A binder for this site on ribosome-binding factor A from Chloroflexus aurantiacus faces a mixed surface. Hydrophobic side chains on loops lie beside strands bearing hydroxyl groups and a helix rich in charges and amides. Covering the former sheds water, but any polar group buried along the way needs a new partner.

The target sequence is: MAKHRLQQVADTMQRVLGDVIQKELKDPRVGFATVTGVEVSADLQHAKVRISVMGSPEEREAAMAALQRARGFLRKRVAEEMSYMRFVPELHLIQDTSLDYTMHMDEVFRAIQHERLVNPPKLDDEQ

The starting minibinder, of 66 residues, is: SARAERNREMYRAIYLFMRKLFGRRPHPKPSHIRRLEEMLEEALRSGGKEDPKEFHRKMALYYRHN

Predicted starting complex, target first:
């Protein structure tokens, strides 16, 4: 039963990469990056690694650049943790932007909730 | 202090970010959200002393394992 082998590899890679990014990368520009998914090609040669980063567009861009510079180190660490594989996929680090739409809707709801909580009558003492 | 207040603001931002990531999963569970809320409350009780990177690490670890 090999049809879920790719998913097992992807799940393991997501765990390993998440741990390494959190604990072993020294570049402060990585910031608050979370691996949200890994997709491995059927020939096990390539892995798409989806990464969501908290922050402004500029901070997210800097974080992705730092992660790209660390790609070789990340692949090495995956190889060490998954030594039972004869070959470790090349990593293709991709920014996950789907959260941007979801964050917008949550921000709207949060703003509405804040307005209800902090909307007392206001008095302007204009001088 | 100003650093402690910035840290507390960061805990809330990280919590909202991680909650949204959990919400994108196919089967989000209320117990996962409750745990995130507990972790936020614990960090806030530190008075801003917990490193936001460590707070994020704990939440990201929970995300990977649940």
């Amino acid at each position: 039963m090999a049809k879920h082998r790719l998913q097992q590899v992807a799940d393991t890679m997501q765990r390993v990469l998440g741990d390494v990014i959190q604990k072993e990368l020294k570049d402060p520009r990585v910031g608050f990056a979370t691996v949200t998914g890994v997709e491995v090609s059927a020939d096990l040669q390539h892995a798409k690694v989806r990464i969501s980063v908290m922050g402004s567009p500029e901070e997210r861009e800097a974080a992705m650049a730092a992660l790209q510079r660390a790609r070789g180190f990340l692949r090495k660490r995956v190889a060490e943790e998954m030594s039972y594989m004869r070959f470790v996929p090349e990593l293709h680090l991709i920014q996950d932007t789907s959260l941007d739409y979801t964050m917008h809707m949550d921000e709207v709801f949060r703003a509405i909730q804040h307005e209800r909580l902090v909307n007392p009558p206001k008095l302007d003492d204009e001088q | 202090s100003a650093r402690a207040e910035r840290n507390r603001e960061m805990y809330r931002a990280i919590y909202l970010f991680m909650r949204k990531l959990f919400g994108r999963r196919p089967h989000p569970k209320p117990s996962h959200i409750r745990r995130l809320e507990e972790m936020l409350e614990e960090a806030l009780r530190s008075g801003g002393k917990e490193d936001p990177k460590e707070f994020h690490r704990k939440m990201a670890l929970y995300y990977r394992h649940n």

Binder helix 1 lies across target F32, M54 and L99, while helix 3 runs from target F32 past T34 to the helix carrying D19, Q22 and K23. All structures and binding effects here are inferred by computation, not observed.

The first round tries P52R/K53Y/R57A/Y63H, and the variant is predicted to bind far worse than the start. In the starting helix 3, P52 and K53 rest on target F32, K53 and R57 hydrogen-bond to the backbones of target G31 and Q22, and Y63 meets target T34. The variant cannot be placed reliably, so its contacts are unknown and no single change can be blamed.

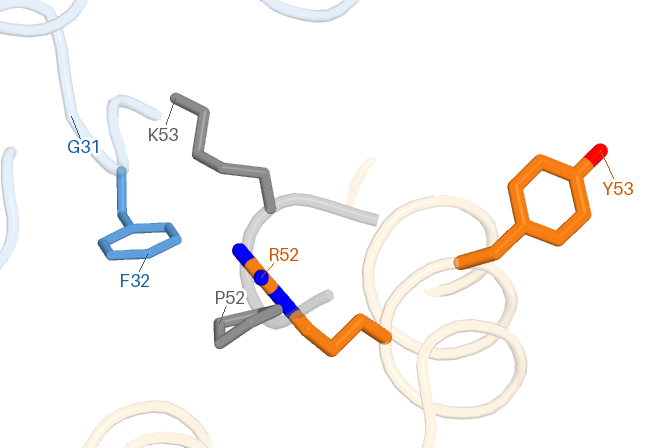
K53Y and P52R are overlaid on the earlier pose near target G31 and F32, with old side chains gray, new ones orange and target residues blue. Here and below, any dashes link polar atoms that lie close in one sampled model; some don't hold up in repeat predictions, and the text doesn't count them.

Variant A13R/F17H behaves as an improved binder in the prediction and becomes the running best. In helix 1, R13 leans on target M54 as alanine did. H17 keeps the phenylalanine's contact with M54 and adds a hydrogen bond to target S52, although binder R24 loses its salt bridge to target D96. A polar ring plausibly suits a hydroxyl bordering a hydrophobic patch, but the two changes share the credit.

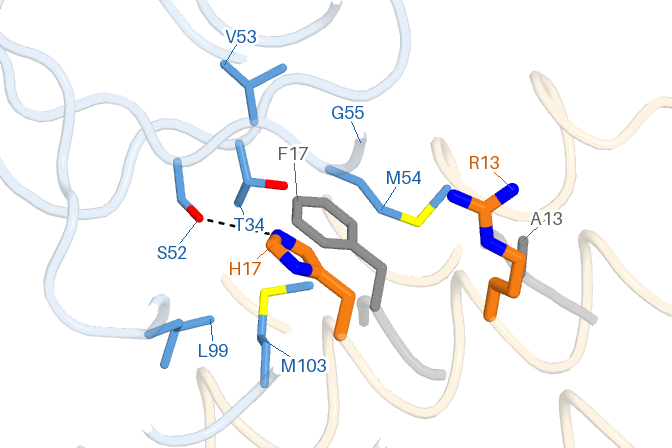
F17H and A13R appear beside target S52, M54 and L99.

Against the target, K20R/R24S/P52V is expected to perform far worse than the running best. Binder R20 keeps target L99 but loses M103 and D106, while the short S24 gives up the hydrogen bond to target S98 and only grazes L99. V52 still meets target F32, but the binder shifts and its K53 leaves that ring. Lost reach from helix 1 may contribute.

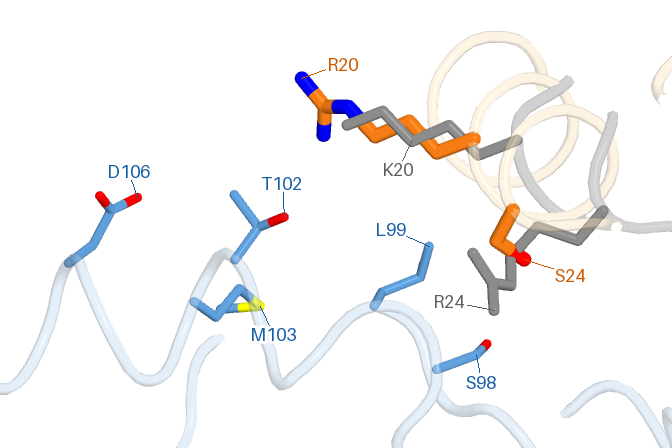
K20R and R24S are shown with target S98, L99, M103 and D106.

For H56W/R57D/R64Q, the prediction is better binding, and it becomes the running best. As the binder shifts, the broad ring of W56 spans target F32, A33, T34 and M54, hydrogen-bonding to Q22 and the A33 backbone. D57 makes little contact but removes a positive charge near target K23. Q64 trades a salt bridge with target D19 for hydrogen bonds to T34 and the V35 backbone. Any of these could help, as could the restored salt bridge from binder R24 to target D96.

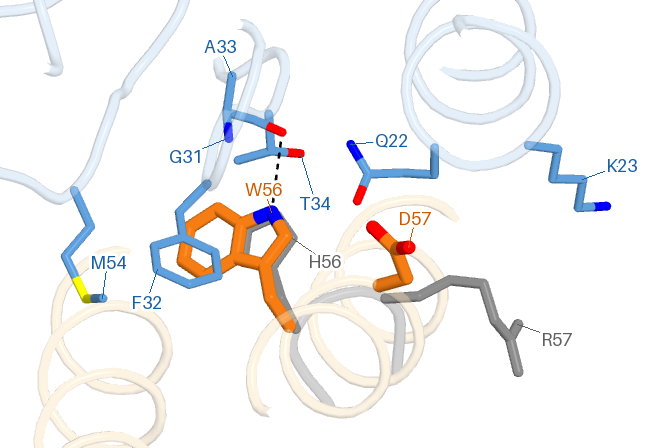
H56W and R57D are shown among target Q22, K23, F32 and A33.

Variant S1N/W56L/D57Y is modelled as a severely compromised binder. L56 retains only target F32, and its side chain cannot form the tryptophan's hydrogen bonds. Y57 settles against target Q22 and K23, but the pose moves and binder A60 loses Q22. Binder position 1 makes no steady contact, so the helix 3 changes are the likelier cause.

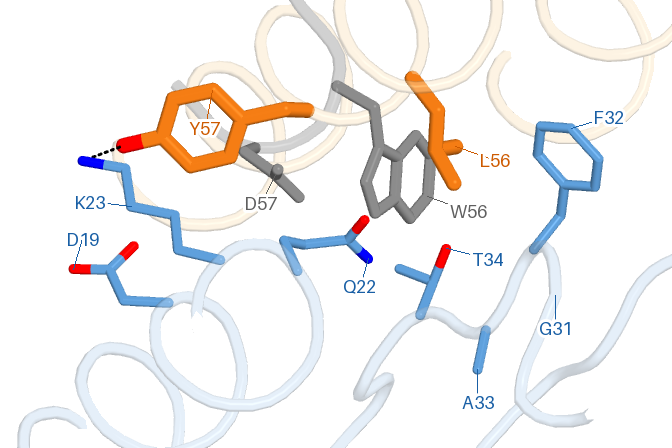
W56L and D57Y appear with target Q22, K23 and F32.

Against the target, K53Q/L61D/Q64N is predicted to perform worse than the running best. Q53 adds a hydrogen bond to the target's G31 backbone, and N64 keeps its bond to target T34 while switching backbone partners from V35 to G18. Where L61 lay across target D19, Q22 and K23, aspartate pairs with K23 but sits close to the like charge of D19. That repulsion may be costly, and binder W56 also loses its bond to Q22.

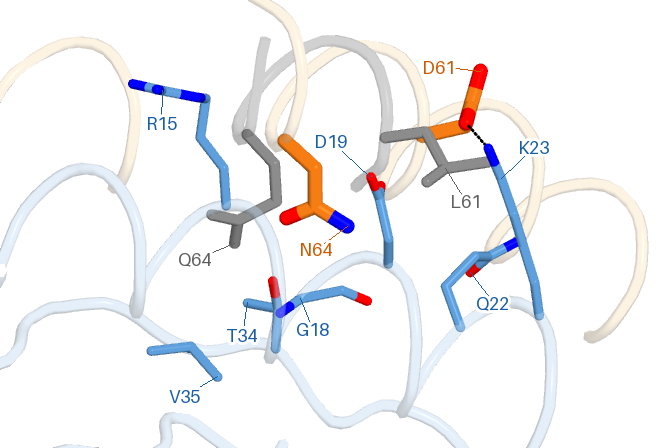
Q64N and L61D are shown with target G18, D19, K23 and T34.

With H17F/P26K/W56H/D57R, computed binding is far worse. The changes replace H17 and W56, which hydrogen-bond to target S52 and to Q22 and A33 respectively, along with the peripheral D57 and a loop proline with no steady contact. No dependable pose emerges, so contacts cannot show which change matters.

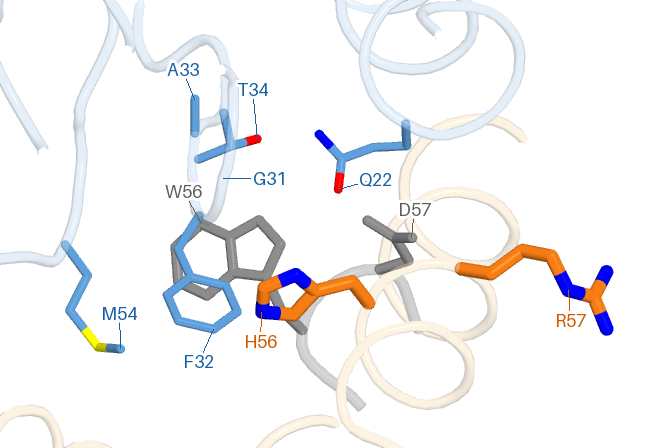
W56H and D57R are overlaid on the earlier pose near target Q22, F32 and A33.

Variant S1N/M10E/S46D behaves in the model as a binder equivalent to the running best, which stays in place. Binder positions 1 and 46 make no lasting target contact. E10 rests on target F32 as methionine did, perhaps because its methylene groups offer enough nonpolar surface.

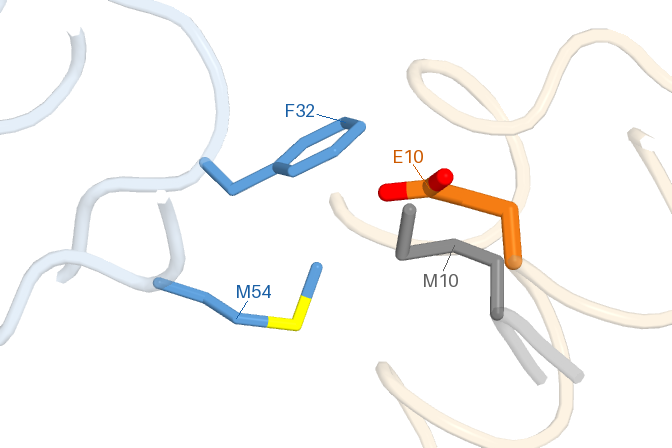
M10E appears beside target F32 and M54.

Against the target, R13Y/L16D/W56H/Q64T is expected to perform on par with the running best, and is not carried forward. Y13 engages target M54 more fully, while D16 stays clear. H56 covers less than tryptophan but hydrogen-bonds to target T34, and T64 exchanges hydrogen bonds for packing against target Q14, G18 and V35. Binder I14 and L21 regain target F32 and T34, so gains and losses may cancel.

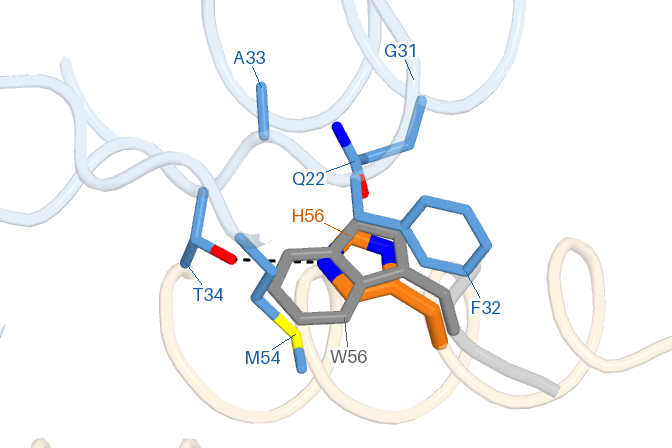
W56H is shown with target Q22, F32, A33 and T34.

For G47K/Y63T/Q64H, the prediction is far worse binding. In the running best, loop residue G47 has no steady contact, Y63 skims target Q14 and T34 through T36, and Q64 hydrogen-bonds to that same strand. The variant has no trustworthy placement, though disruption at the end of helix 3 is a reasonable suspicion.

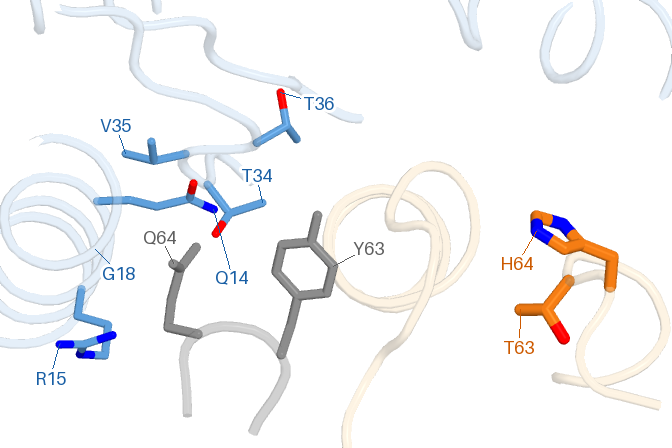
Q64H and Y63T are overlaid on the earlier pose near target Q14, T34, V35 and T36.

Variant K20A/W56H/D57R/Q64N is modelled as an improved binder and becomes the running best. A20 keeps target L99 while surrendering a salt bridge to D106. In a shifted pose, H56 hydrogen-bonds to target T34, R57 to the Q22 backbone, and N64 to Q14 and the V35 backbone. Binder I14 and L21 regain target F32 and T34. W56H/D57R also appeared in the seventh round, which suggests that the loss there depended on the accompanying residues.

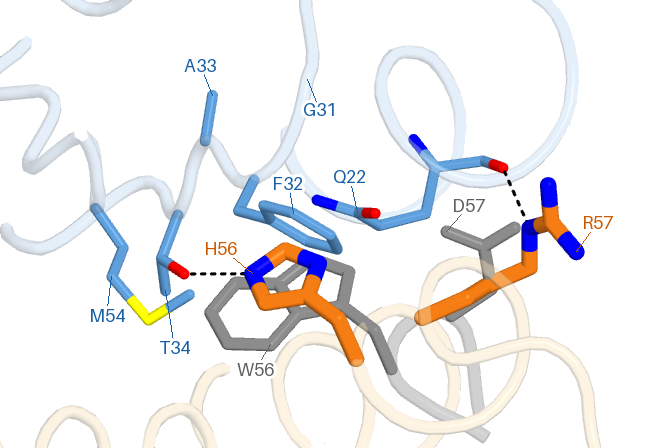
W56H and D57R appear with target Q22, F32, A33 and T34.

Against the target, A60L/L61D/N64L is computed to perform far worse than the running best. Binder A60 fitted against target Q22 and T34, yet the larger leucine only brushes them as the pose moves, hinting at limited room. D61 again approaches the like charge of target D19, now without a salt bridge. L64 touches target Q14 and R15 but forfeits the amide's hydrogen bonds.

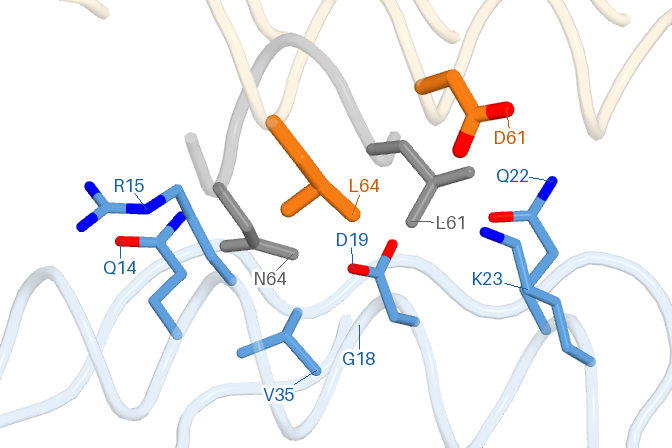
N64L and L61D are shown with target Q14, R15, D19 and V35.

With E5Y/R57L/L61N, predicted binding is worse. Binder position 5 remains outside the interface. L57 lies against target Q22 and K23 without arginine's backbone hydrogen bond, and N61 keeps only a glancing contact with target D19. Binder N64 also loses its bond to target V35, consistent with a less firmly seated helix 3.

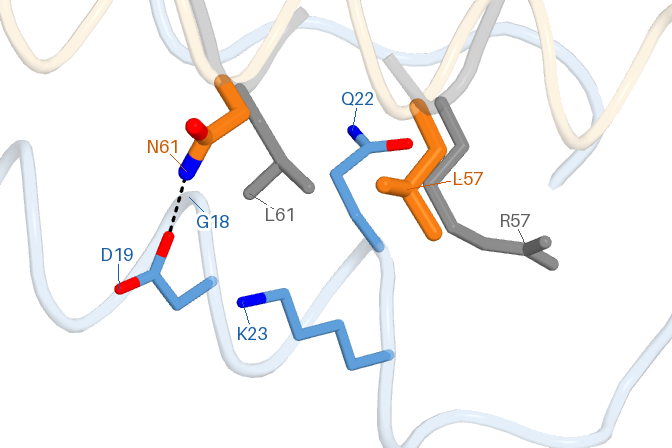
L61N and R57L appear beside target D19, Q22 and K23.

Variant R8K/L16F behaves in the prediction much like the running best, which is retained. Binder position 8 makes no steady contact either way. F16 reaches from helix 1 to target M105 and I112, but this added hydrophobic contact outside the main site brings no evident benefit.

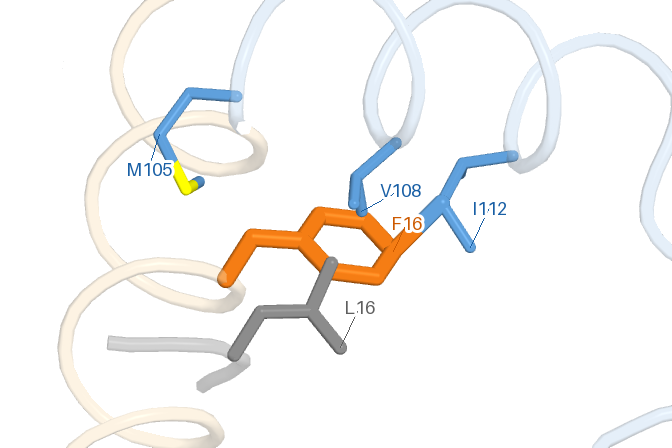
L16F is shown with target M105, V108 and I112.

Against the target, H17F/M18F/Y63F is expected to perform far worse than the running best. Phenylalanine removes the hydrogen-bonding ability of H17, which partners target S52, and the hydroxyl of Y63, which rests on target T34 and T36. It also adds bulk where M18 scarcely reaches T34. Without a reliable pose, the contacts leave the cause open.

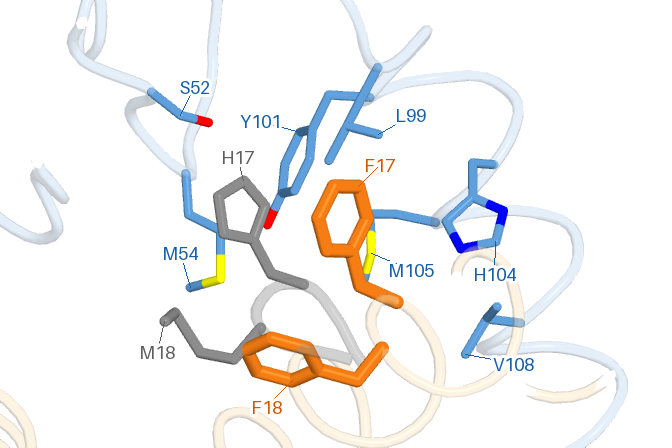
H17F and M18F are overlaid on the earlier pose near target S52, M54 and L99.

For H56F/L61N, the prediction is worse binding. F56 preserves packing against target F32 and A33 but cannot hydrogen-bond to T34, and N61 hardly reaches the target helix that leucine covered. Binder M10 and I14 also lose target F32, and R13 loses M54, suggesting that changes in helix 3 can loosen helix 1.

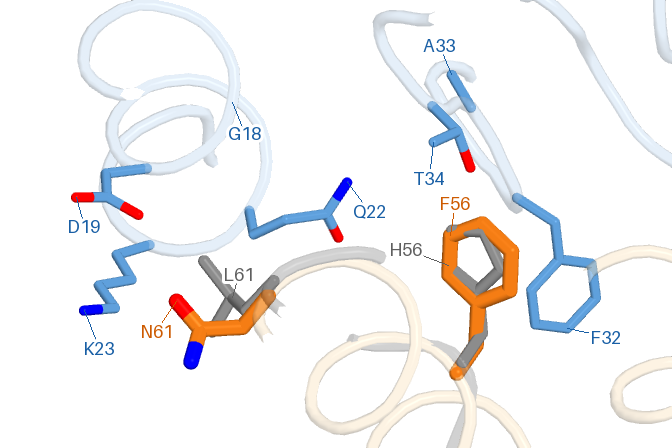
H56F and L61N appear with target D19, K23, F32 and T34.

The best design overall comes from the eleventh round. It differs from the start by A13R/F17H/K20A/R64N and is predicted to bind far better, with a confidently modelled interface.

Its sequence is: SARAERNREMYRRIYLHMRALFGRRPHPKPSHIRRLEEMLEEALRSGGKEDPKEFHRKMALYYNHN

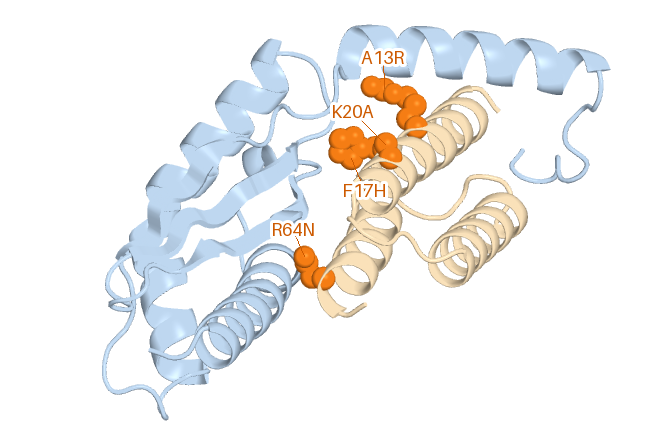
The whole final complex shows the target in pale blue and the binder in pale orange, with side chains that differ from the start as orange spheres.

The predictions favor a binder that combines nonpolar cover with well-placed hydrogen bonds. On helix 1, M10, I14, A20 and L21 cover target F32, M54 and L99, helped by the long side chains of R13 and R24, the latter bonding to target S98. Histidine is favored at binder position 17, opposite target S52. On helix 3, position 56 appears to need a ring that can hydrogen-bond, either histidine or tryptophan. The best design accompanies it with R57 against the target backbone, a small A60, a nonpolar L61, Y63 over the target strand, and an amide at 64 that reaches the backbone of target V35.

The predictions disfavor returning phenylalanine to binder position 17, placing purely nonpolar side chains at 56 or 64, or bringing an acid at 61 close to target D19. Every variant replacing binder P52, L61 or Y63 also fares worse, although each carries other changes. Salt bridges to target D96 and D106 appear dispensable, and the predictions instead favor close packing that keeps target S52, T34 and the neighboring backbone supplied with polar partners.